The target is a YdhG-like domain-containing protein.

Target sequence: MGTTSTDVEHYLDDLQHPLKDGVLRLRAAILACDPDLTEHVKWNAPSFCRDGQDRVTFRLHPRDELQLVFHRGAGVRADTAEFTFHDPTGLLTWLAPDRAVIDFPDLRAVDVRQAQVVALVRRWVST

Starting nanobody (VHH), numbered sequentially along the chain: EVQLVESGGGVVQPGGSLRLSCAASGFTFSSYFMYWYRQAAGIERELIASIFTSGRTSYVDSVKGRFTISRDNSENTMYLQMNSLRAEDTGLYYCAALKDPKKILGWSDLDYWGQGTLVTVSS

The two are predicted to dock like this:
Amino acid sequence: MGTTSTDVEHYLDDLQHPLKDGVLRLRAAILACDPDLTEHVKWNAPSFCRDGQDRVTFRLHPRDELQLVFHRGAGVRADTAEFTFHDPTGLLTWLAPDRAVIDFPDLRAVDVRQAQVVALVRRWVST
Amino acid sequence: EVQLVESGGGVVQPGGSLRLSCAASGFTFSSYFMYWYRQAAGIERELIASIFTSGRTSYVDSVKGRFTISRDNSENTMYLQMNSLRAEDTGLYYCAALKDPKKILGWSDLDYWGQGTLVTVSS
């Protein structure tokens, strides 16, 4: 299991969001999938890090959306144009070769997609 | 002086086709990621297709196999070929541009937006 953060726990305690139960479930499942994950609050949302780099970040504001952003951090990377990642699930919507979003319109989407999402996260954070 | 101008929208029957164009001016078109978004009445805009500076493309599942995004850097124009149209494709279609994709993490909008072109799919 990844390392939990008091700052993320405080953020979640204070969070007012219609899909908060989904946020809590996804957070728990993601932390459980890889012991080297850490978390912190960044971009006004919980963010999961591997090797000191943000890799998967919630997007929860300003429109009460529940999304997971798959990315390789805020910095410019030299290999973005050549980067590839195979998504057999079709859940990722790509905004750049190394940046994609999964949207969860309701709690049923969280339940139905959770196993696939966790499998994607495990592979993504190892890239 | 930046402009993105969509055209090609119209009324079409289910199963029909339309080709949208997005003419760009005022920036270096070839260095920007380009996108098509769609907005149905009462719904937030949704990204439906992306085309990157390399020409590589991505689509949401609801349009895969039916829509094709393309770009012509010599004409500063992006296109969306829409085939097998369905009633749920009805909406206002926007083109948009972004130079730095790292700006998307919830703290900035895309750099430029067009005004939209209306597509109505009705029997």
């Amino acid at each position: 299991m990844g390392t939990t953060s008091t700052d993320v726990e405080h953020y979640l305690d204070d969070l007012q969001h219609p899909l908060k139960d989904g946020v809590l479930r996804l957070r728990a499942a993601i932390l459980a999938c890889d012991p080297d994950l850490t978390e912190h609050v960044k971009w006004n949302a919980p963010s999961f890090c591997r090797d000191g780099q943000d890799r998967v970040t919630f997007r929860l504001h300003p429109r009460d959306e529940l999304q997971l952003v798959f990315h390789r951090g805020a910095g410019v990377r030299a290999d973005t144009a050549e980067f590839t990642f195979h998504d057999p699930t079709g859940l990722l919507t790509w905004l750049a070769p190394d940046r994609a979003v999964i949207d969860f319109p309701d709690l049923r989407a969280v339940d139905v997609r959770q196993a696939q999402v966790v499998a994607l996260v495990r592979r993504w954070v190892s890239t | 002086e930046v402009q993105l101008v969509e055209s090609g929208g119209g009324v079409v029957q289910p199963g029909g086709s339309l080709r949208l164009s997005c003419a760009a001016s005022g920036f270096t078109f070839s260095s920007y990621f380009m996108y098509w978004y769609r907005q149905a009445a009462g719904i937030e805009r949704e990204l439906i297709a992306s085309i990157f500076t390399s020409g590589r493309t991505s689509y949401v599942d609801s349009v895969k196999g039916r829509f094709t995004i393309s770009r012509d850097n010599s004409e500063n124009t992006m296109y969306l070929q829409m085939n097998s149209l369905r009633a749920e494709d009805t909406g206002l279609y926007y083109c948009a541009a972004l130079k730095d994709p790292k700006k998307i993490l919830g703290w900035s909008d895309l750099d430029y937006w067009g005004q939209g072109t209306l597509v109505t799919v009705s029997s």

All structures and binding outcomes here are computed, not measured.

## Candidate 1: F52I

Binding-wise, the F52I variant is predicted to be impaired. In the starting sequence, our first working design, Phe52 of CDR2 rests against the target's Trp94, Leu95, Ala96 and Pro97. The variant has no reliable pose, but a smaller, branched isoleucine probably covers that stretch less well than a flat ring. Phe52 stays.

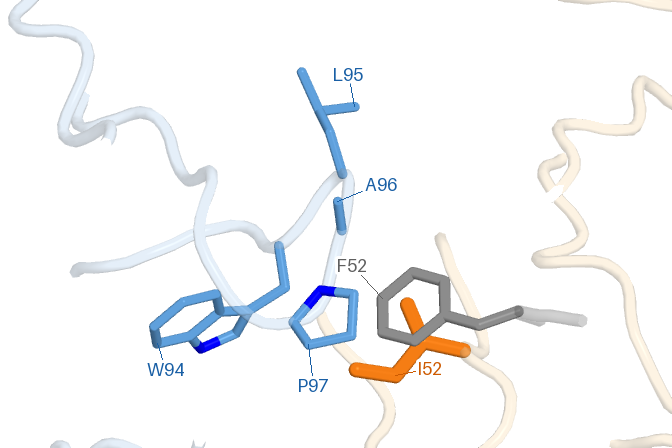
F52I beside target Trp94 to Pro97, with the old side chain in gray, the new one in orange and target residues in blue. Throughout, dashed lines are the polar contacts of just the one model drawn; only those that persist from model to model count as bonds in the text.

## Candidate 2: F33P

What F33P does to modelled binding is weaken it severely. Phe33 in CDR1 lies against target Ala96 and Pro97, and the proline version cannot be placed with confidence. Proline restricts the backbone and lacks an amide hydrogen, so it may disturb nearby binder Tyr35, which hydrogen-bonds to the backbone of target Leu95. The swap is dropped.

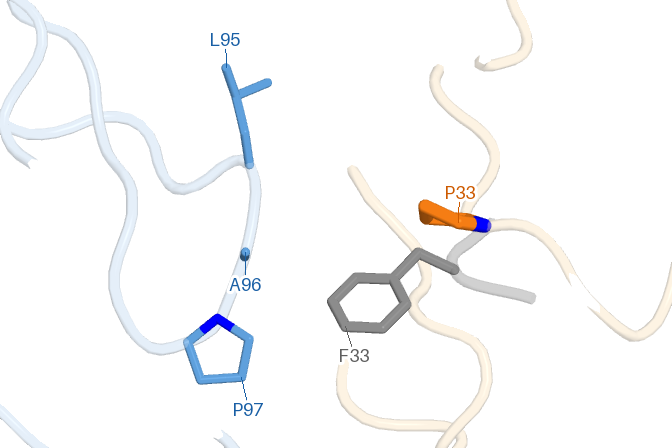
F33P with target Leu95, Ala96 and Pro97.

## Candidate 3: S50Q and F52I

Taken as a set, S50Q and F52I are predicted to underperform the working design by a wide margin. Ser50 in CDR2 hydrogen-bonds to the backbone of target Trp94, a residue that binder Phe52 also touches. No dependable pose emerges. Since F52I alone costs less, glutamine seems to add harm, perhaps by being too long for serine's bond. Neither swap is kept.

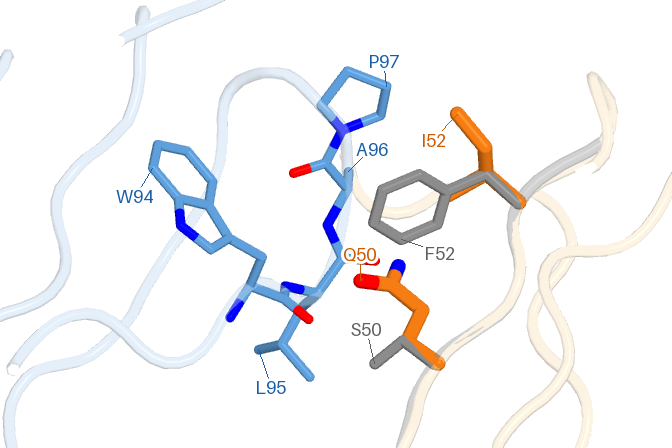
S50Q and F52I laid onto the earlier design's pose, with target Trp94 to Pro97.

## Candidate 4: F52H

Relative to the working design, F52H seems to strongly disfavor complex formation in the model. Histidine keeps a ring where phenylalanine covers target Trp94 to Pro97, but its own contacts are uncertain. Its polarity is probably a poor match for that largely nonpolar patch, so Phe52 remains.

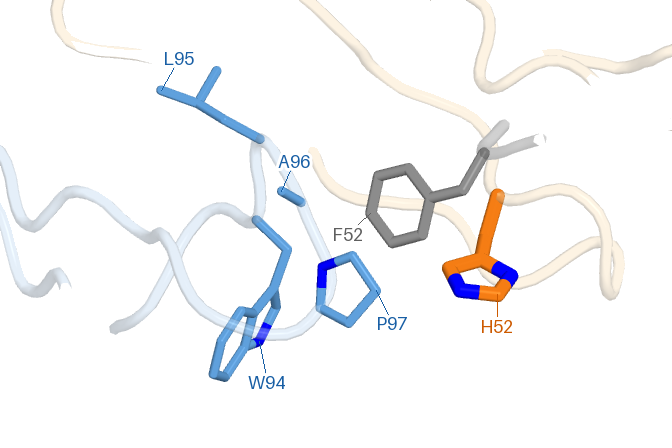
F52H with target Trp94, Leu95, Ala96 and Pro97.

## Candidate 5: S50E and P101E

In predicted binding, the variant with S50E and P101E is badly impaired. Besides replacing Ser50, it removes CDR3's Pro101, which touches target Ala96 and hydrogen-bonds through its backbone to target Arg99. Burying acidic groups or loosening the loop could each hurt, but without a trustworthy pose or single swaps the blame cannot be divided. Both are discarded.

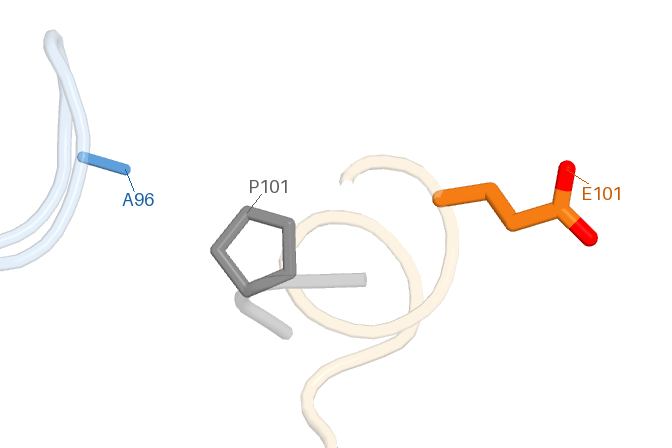
P101E laid onto the earlier design's pose, with target Ala96.

## Candidate 6: R56Y and G106P

What R56Y and G106P do to computed binding is weaken it. Arg56 in CDR2 hydrogen-bonds to the backbone of target Phe83 and leans on target Pro97, while Gly106 in CDR3 has no consistent partner. The new arrangement is unresolved. Tyrosine may miss arginine's bond, or proline may force an unsuitable loop shape. Neither goes forward.

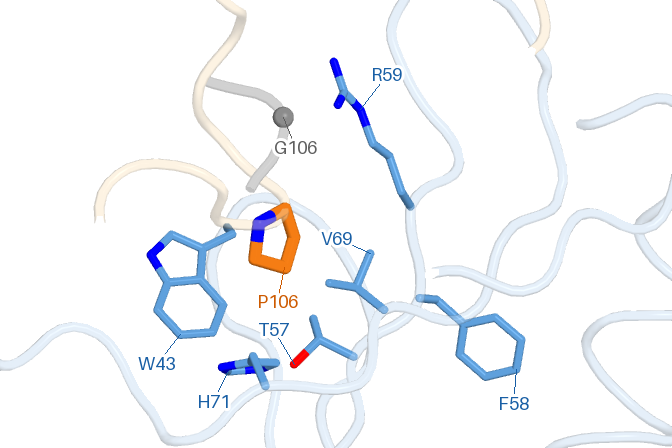
G106P with target Trp43, Thr57, Phe58, Arg59, Val69 and His71.

## Candidate 7: W107S

Set against the working design, W107S roughly matches it in the predictions. Trp107 in CDR3 sits against target Trp43, whereas serine only grazes target Arg59. Binder Ile104 also loses its contact with target Arg99. Giving up so large a ring at no clear cost suggests it contributes little overall, but with no gain the working design keeps Trp107.

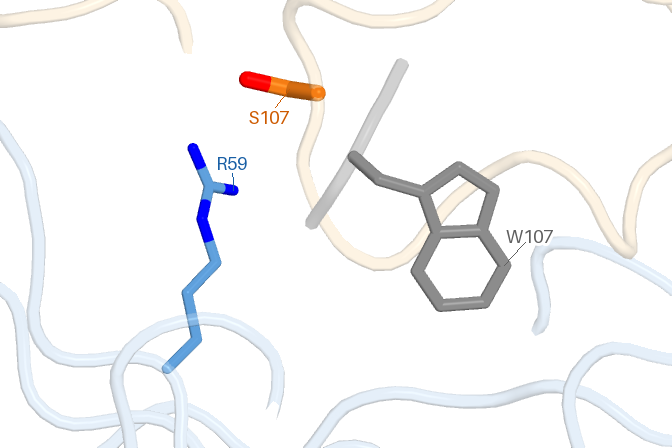
W107S near target Arg59, with the old binder laid onto the new pose.

## Candidate 8: S50G and I104V

Compared with the working design, S50G plus I104V is expected to disfavor complex formation. Glycine removes the hydroxyl that bonds to the backbone of target Trp94, and valine shortens a CDR3 side chain that meets target Leu95 and Arg99. Either loss could matter, and no firm pose is available to tell them apart. Ser50 and Ile104 stay.

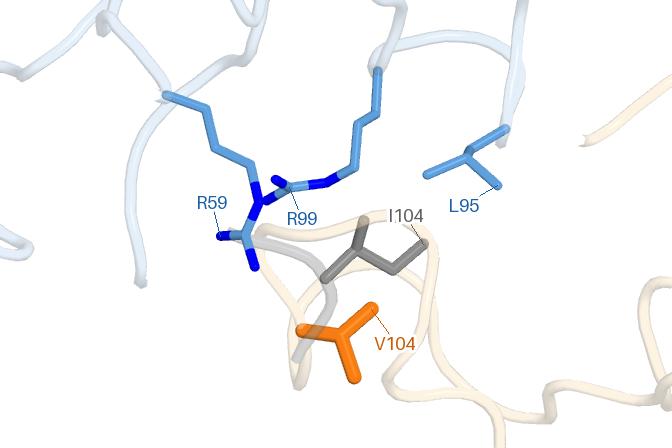
I104V with target Arg59, Leu95 and Arg99.

## Candidate 9: F52N

Binding-wise, the F52N variant is modelled as heavily impaired. Its placement is uncertain, but small, polar asparagine offers little to replace phenylalanine's contact with target Trp94 to Pro97. Isoleucine's milder penalty suggests that nonpolar surface matters here. The swap is set aside.

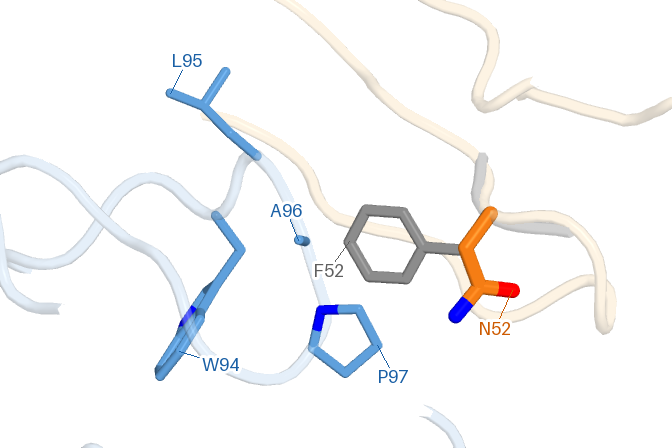
F52N laid onto the earlier design's pose, with target Trp94 to Pro97.

## Candidate 10: F33H

What F33H does to predicted binding is strengthen it greatly. Where phenylalanine presses on target Ala96 and Pro97, histidine only brushes Leu95 and Ala96. Over in CDR3, Leu105 gains contact with target Thr57, and the backbone of Ser108 hydrogen-bonds to target Arg59.

The local contacts do not explain so large a gain. A smaller, more polar ring may let the binder settle better without the backbone constraint of proline. His33 joins the working design.

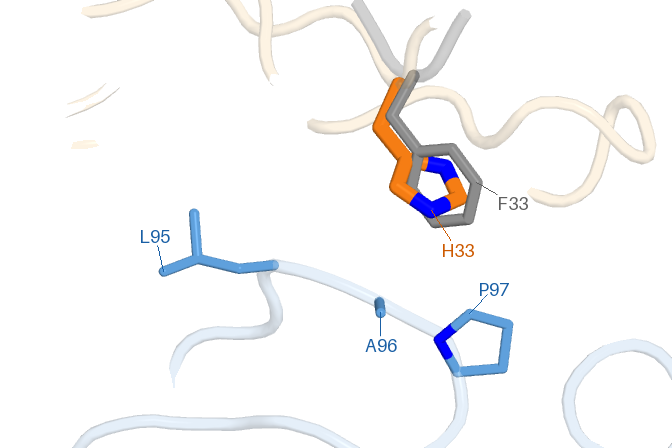
F33H with target Leu95, Ala96 and Pro97.

## Candidate 11: F52Q

Against the updated working design, F52Q is predicted to underperform by a long way. Phenylalanine's fit over target Trp94 to Pro97 gives way to a complex with no dependable pose. Glutamine is longer than asparagine but still polar, so extra reach apparently cannot replace a hydrophobic face. Phe52 is retained.

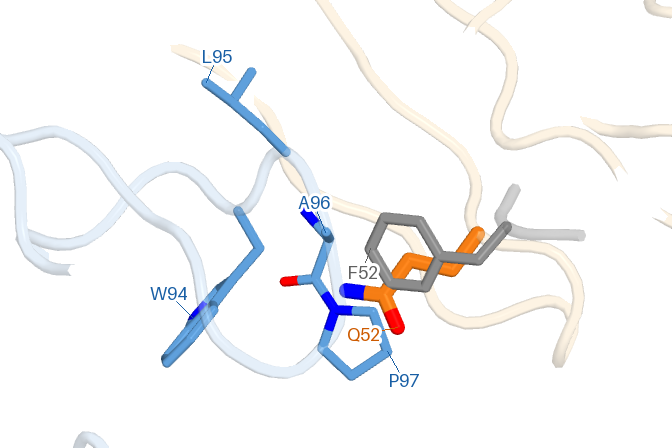
F52Q with target Trp94, Leu95, Ala96 and Pro97.

## Candidate 12: S54D

Relative to the working design, S54D seems to favor complex formation in the model. Ser54 in CDR2 has no lasting target contact, and aspartate only skims target Pro97. The backbone of binder Ile104 also gains a hydrogen bond to target Arg59. Asp54 forms no salt bridge with the target, so its benefit may be indirect, perhaps through loop shape. It is carried forward alongside His33.

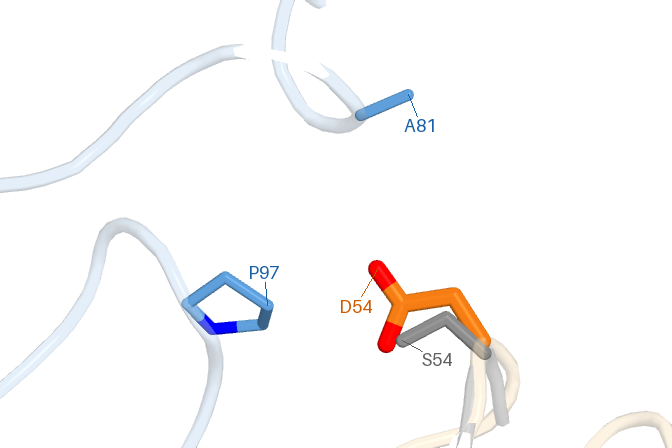
S54D with target Ala81 and Pro97.

## Candidate 13: D54L

For computed binding, the D54L variant is sharply impaired. Leucine trades aspartate's light touch on target Pro97 for packing against Ala81, and the binder shifts. Framework Glu44 gains a salt bridge to target Arg63, binder Arg56 bonds to the backbone of target Pro97, and binder Trp107 meets target Arg59.

In exchange, CDR3 loses Ile104's bond to target Arg59, Leu105's contact with target Val69 and Trp107's with target Asn44. The shift plausibly costs more than the new contacts repay. Asp54 stays.

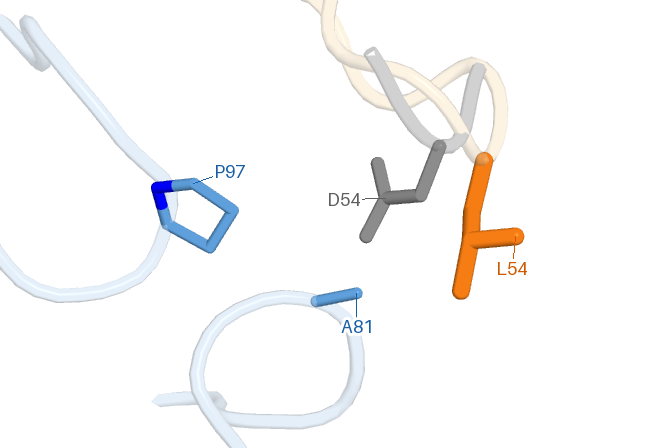
D54L with target Ala81 and Pro97.

## Candidate 14: K102D and W107S

What K102D and W107S do to modelled binding is strengthen it. In the working design, CDR3's Lys102 bonds to the backbone of target Ala74 and lies against both Ala74 and the like-charged Arg99. Aspartate still touches Ala74, bonds to the backbone of target Gly75 and forms a salt bridge with Arg99.

Trp107, by now resting on target Asn44, His61 and Pro62, becomes a serine whose backbone bonds to target Arg59. Binder Gly106 and Ser108 lose their backbone bonds to that arginine, while Ser108 gains hydrogen bonds to target Arg63 and Glu65.

W107S alone is about neutral, which points to the charge reversal as the likelier contributor, although that comparison uses an earlier background. Both swaps enter the working design.

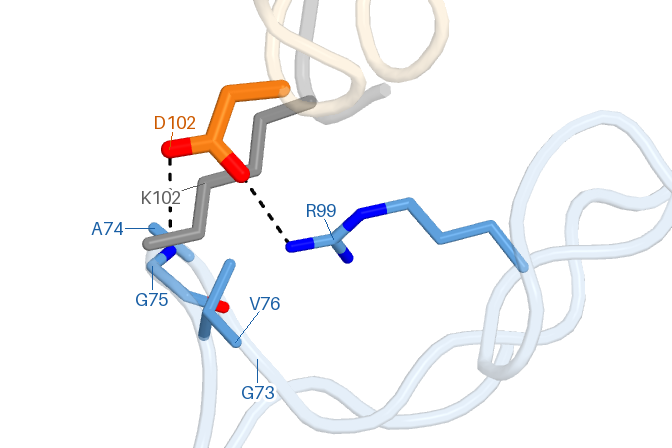
K102D with target Gly73, Ala74, Gly75, Val76 and Arg99.

## Candidate 15: D54M

In predicted standing, D54M about matches the working design. Methionine lies against target Ala81 and Pro97, where aspartate hardly reaches Pro97. Binder Arg56 moves a hydrogen bond from the backbone of target Thr80 to that of Ala81. Target Arg99 gains a bond to the backbone of binder Pro101 but loses contact with binder Ile104.

A negative charge thus looks optional here, and flexible methionine may fit where leucine does not, though the backgrounds differ. Asp54 is kept.

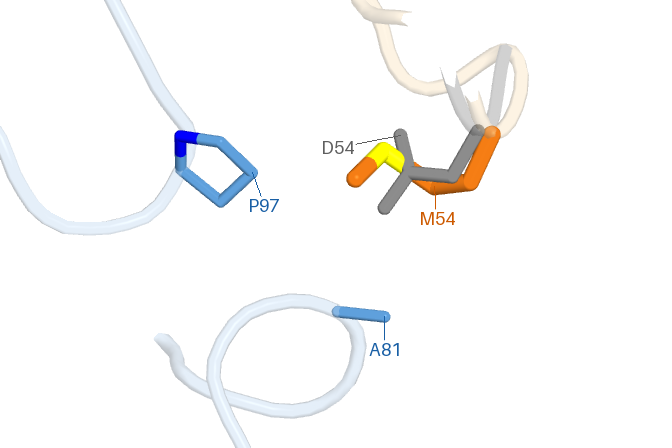
D54M with target Ala81 and Pro97.

## Candidate 16: D102E and I104F

Next to the working design, D102E with I104F is predicted to disfavor complex formation. Glutamate keeps the contacts with target Ala74 and Gly75, but touches Arg99 without the salt bridge. Phe104 retains the bond to target Arg59 and the contacts with Val69 and Leu95, adding packing against Arg59 and Val101 while leaving Arg99.

Elsewhere, binder Leu47 loses target Leu95, binder Ser108 loses target Arg63, and binder Leu105 gains target Thr57. Backbone bonding to Arg59 passes from binder Ser107 to Gly106 and Ser108. The missing salt bridge or the bulkier ring could be responsible, and neither swap is adopted.

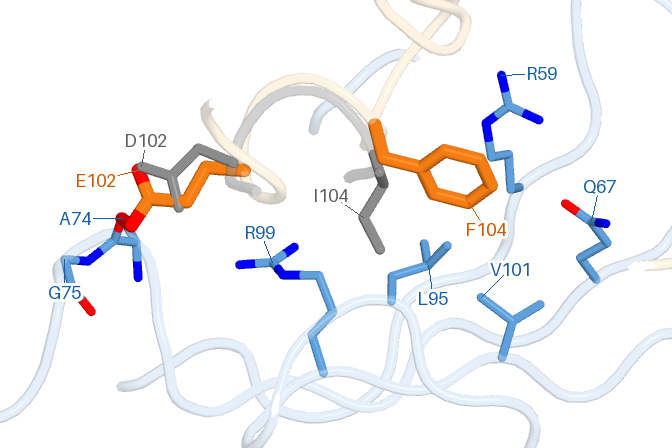
D102E and I104F with target Arg59, Gln67, Ala74, Gly75, Leu95, Arg99 and Val101.

## What the predictions favor

The best design overall is candidate 14, carrying F33H, S54D, K102D and W107S. It is predicted to bind far better than the start, with a confidently modelled interface.

Final sequence: EVQLVESGGGVVQPGGSLRLSCAASGFTFSSYHMYWYRQAAGIERELIASIFTDGRTSYVDSVKGRFTISRDNSENTMYLQMNSLRAEDTGLYYCAALKDPDKILGSSDLDYWGQGTLVTVSS

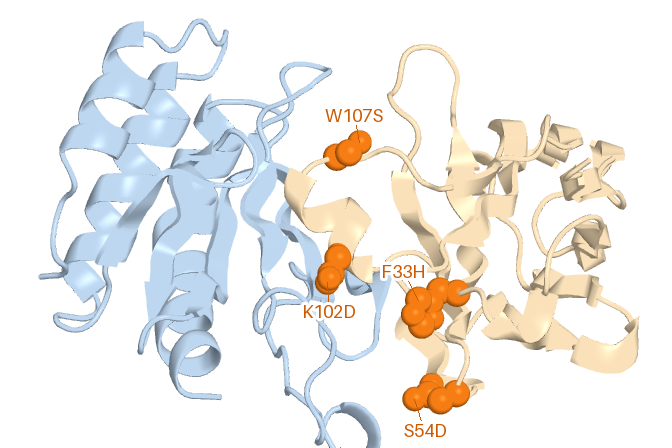
The whole final complex, with the target in pale blue, the binder in pale orange and side chains that differ from the start as orange spheres.

The predictions favor a binder that covers target Thr93 to Pro97 with nonpolar surface and hydrogen-bonds to its backbone. Binder Phe52 outdoes every replacement tried, with Leu47 and Pro101 packing along the same stretch. Binder Tyr35 and Ser50 supply the hydrogen bonds, and Arg56 reaches the backbone of target Thr80 and Phe83.

In CDR3, the favored arrangement puts a short acidic side chain at 102 against target Arg99, with aliphatic Ile104 and Leu105 around target Val69. Position 107 needs no large ring, and polar Ser108 and Asp109 engage target Arg63. Among the lightly touching binder positions, histidine is preferred at 33, while aspartate or methionine serves at 54.

The predictions argue against polar residues or isoleucine at 52, proline at 33 and leucine at 54. Changes at 50, 56, 101, 104 and 106, along with glutamate at 102, lose only in paired swaps, so those warnings are less certain.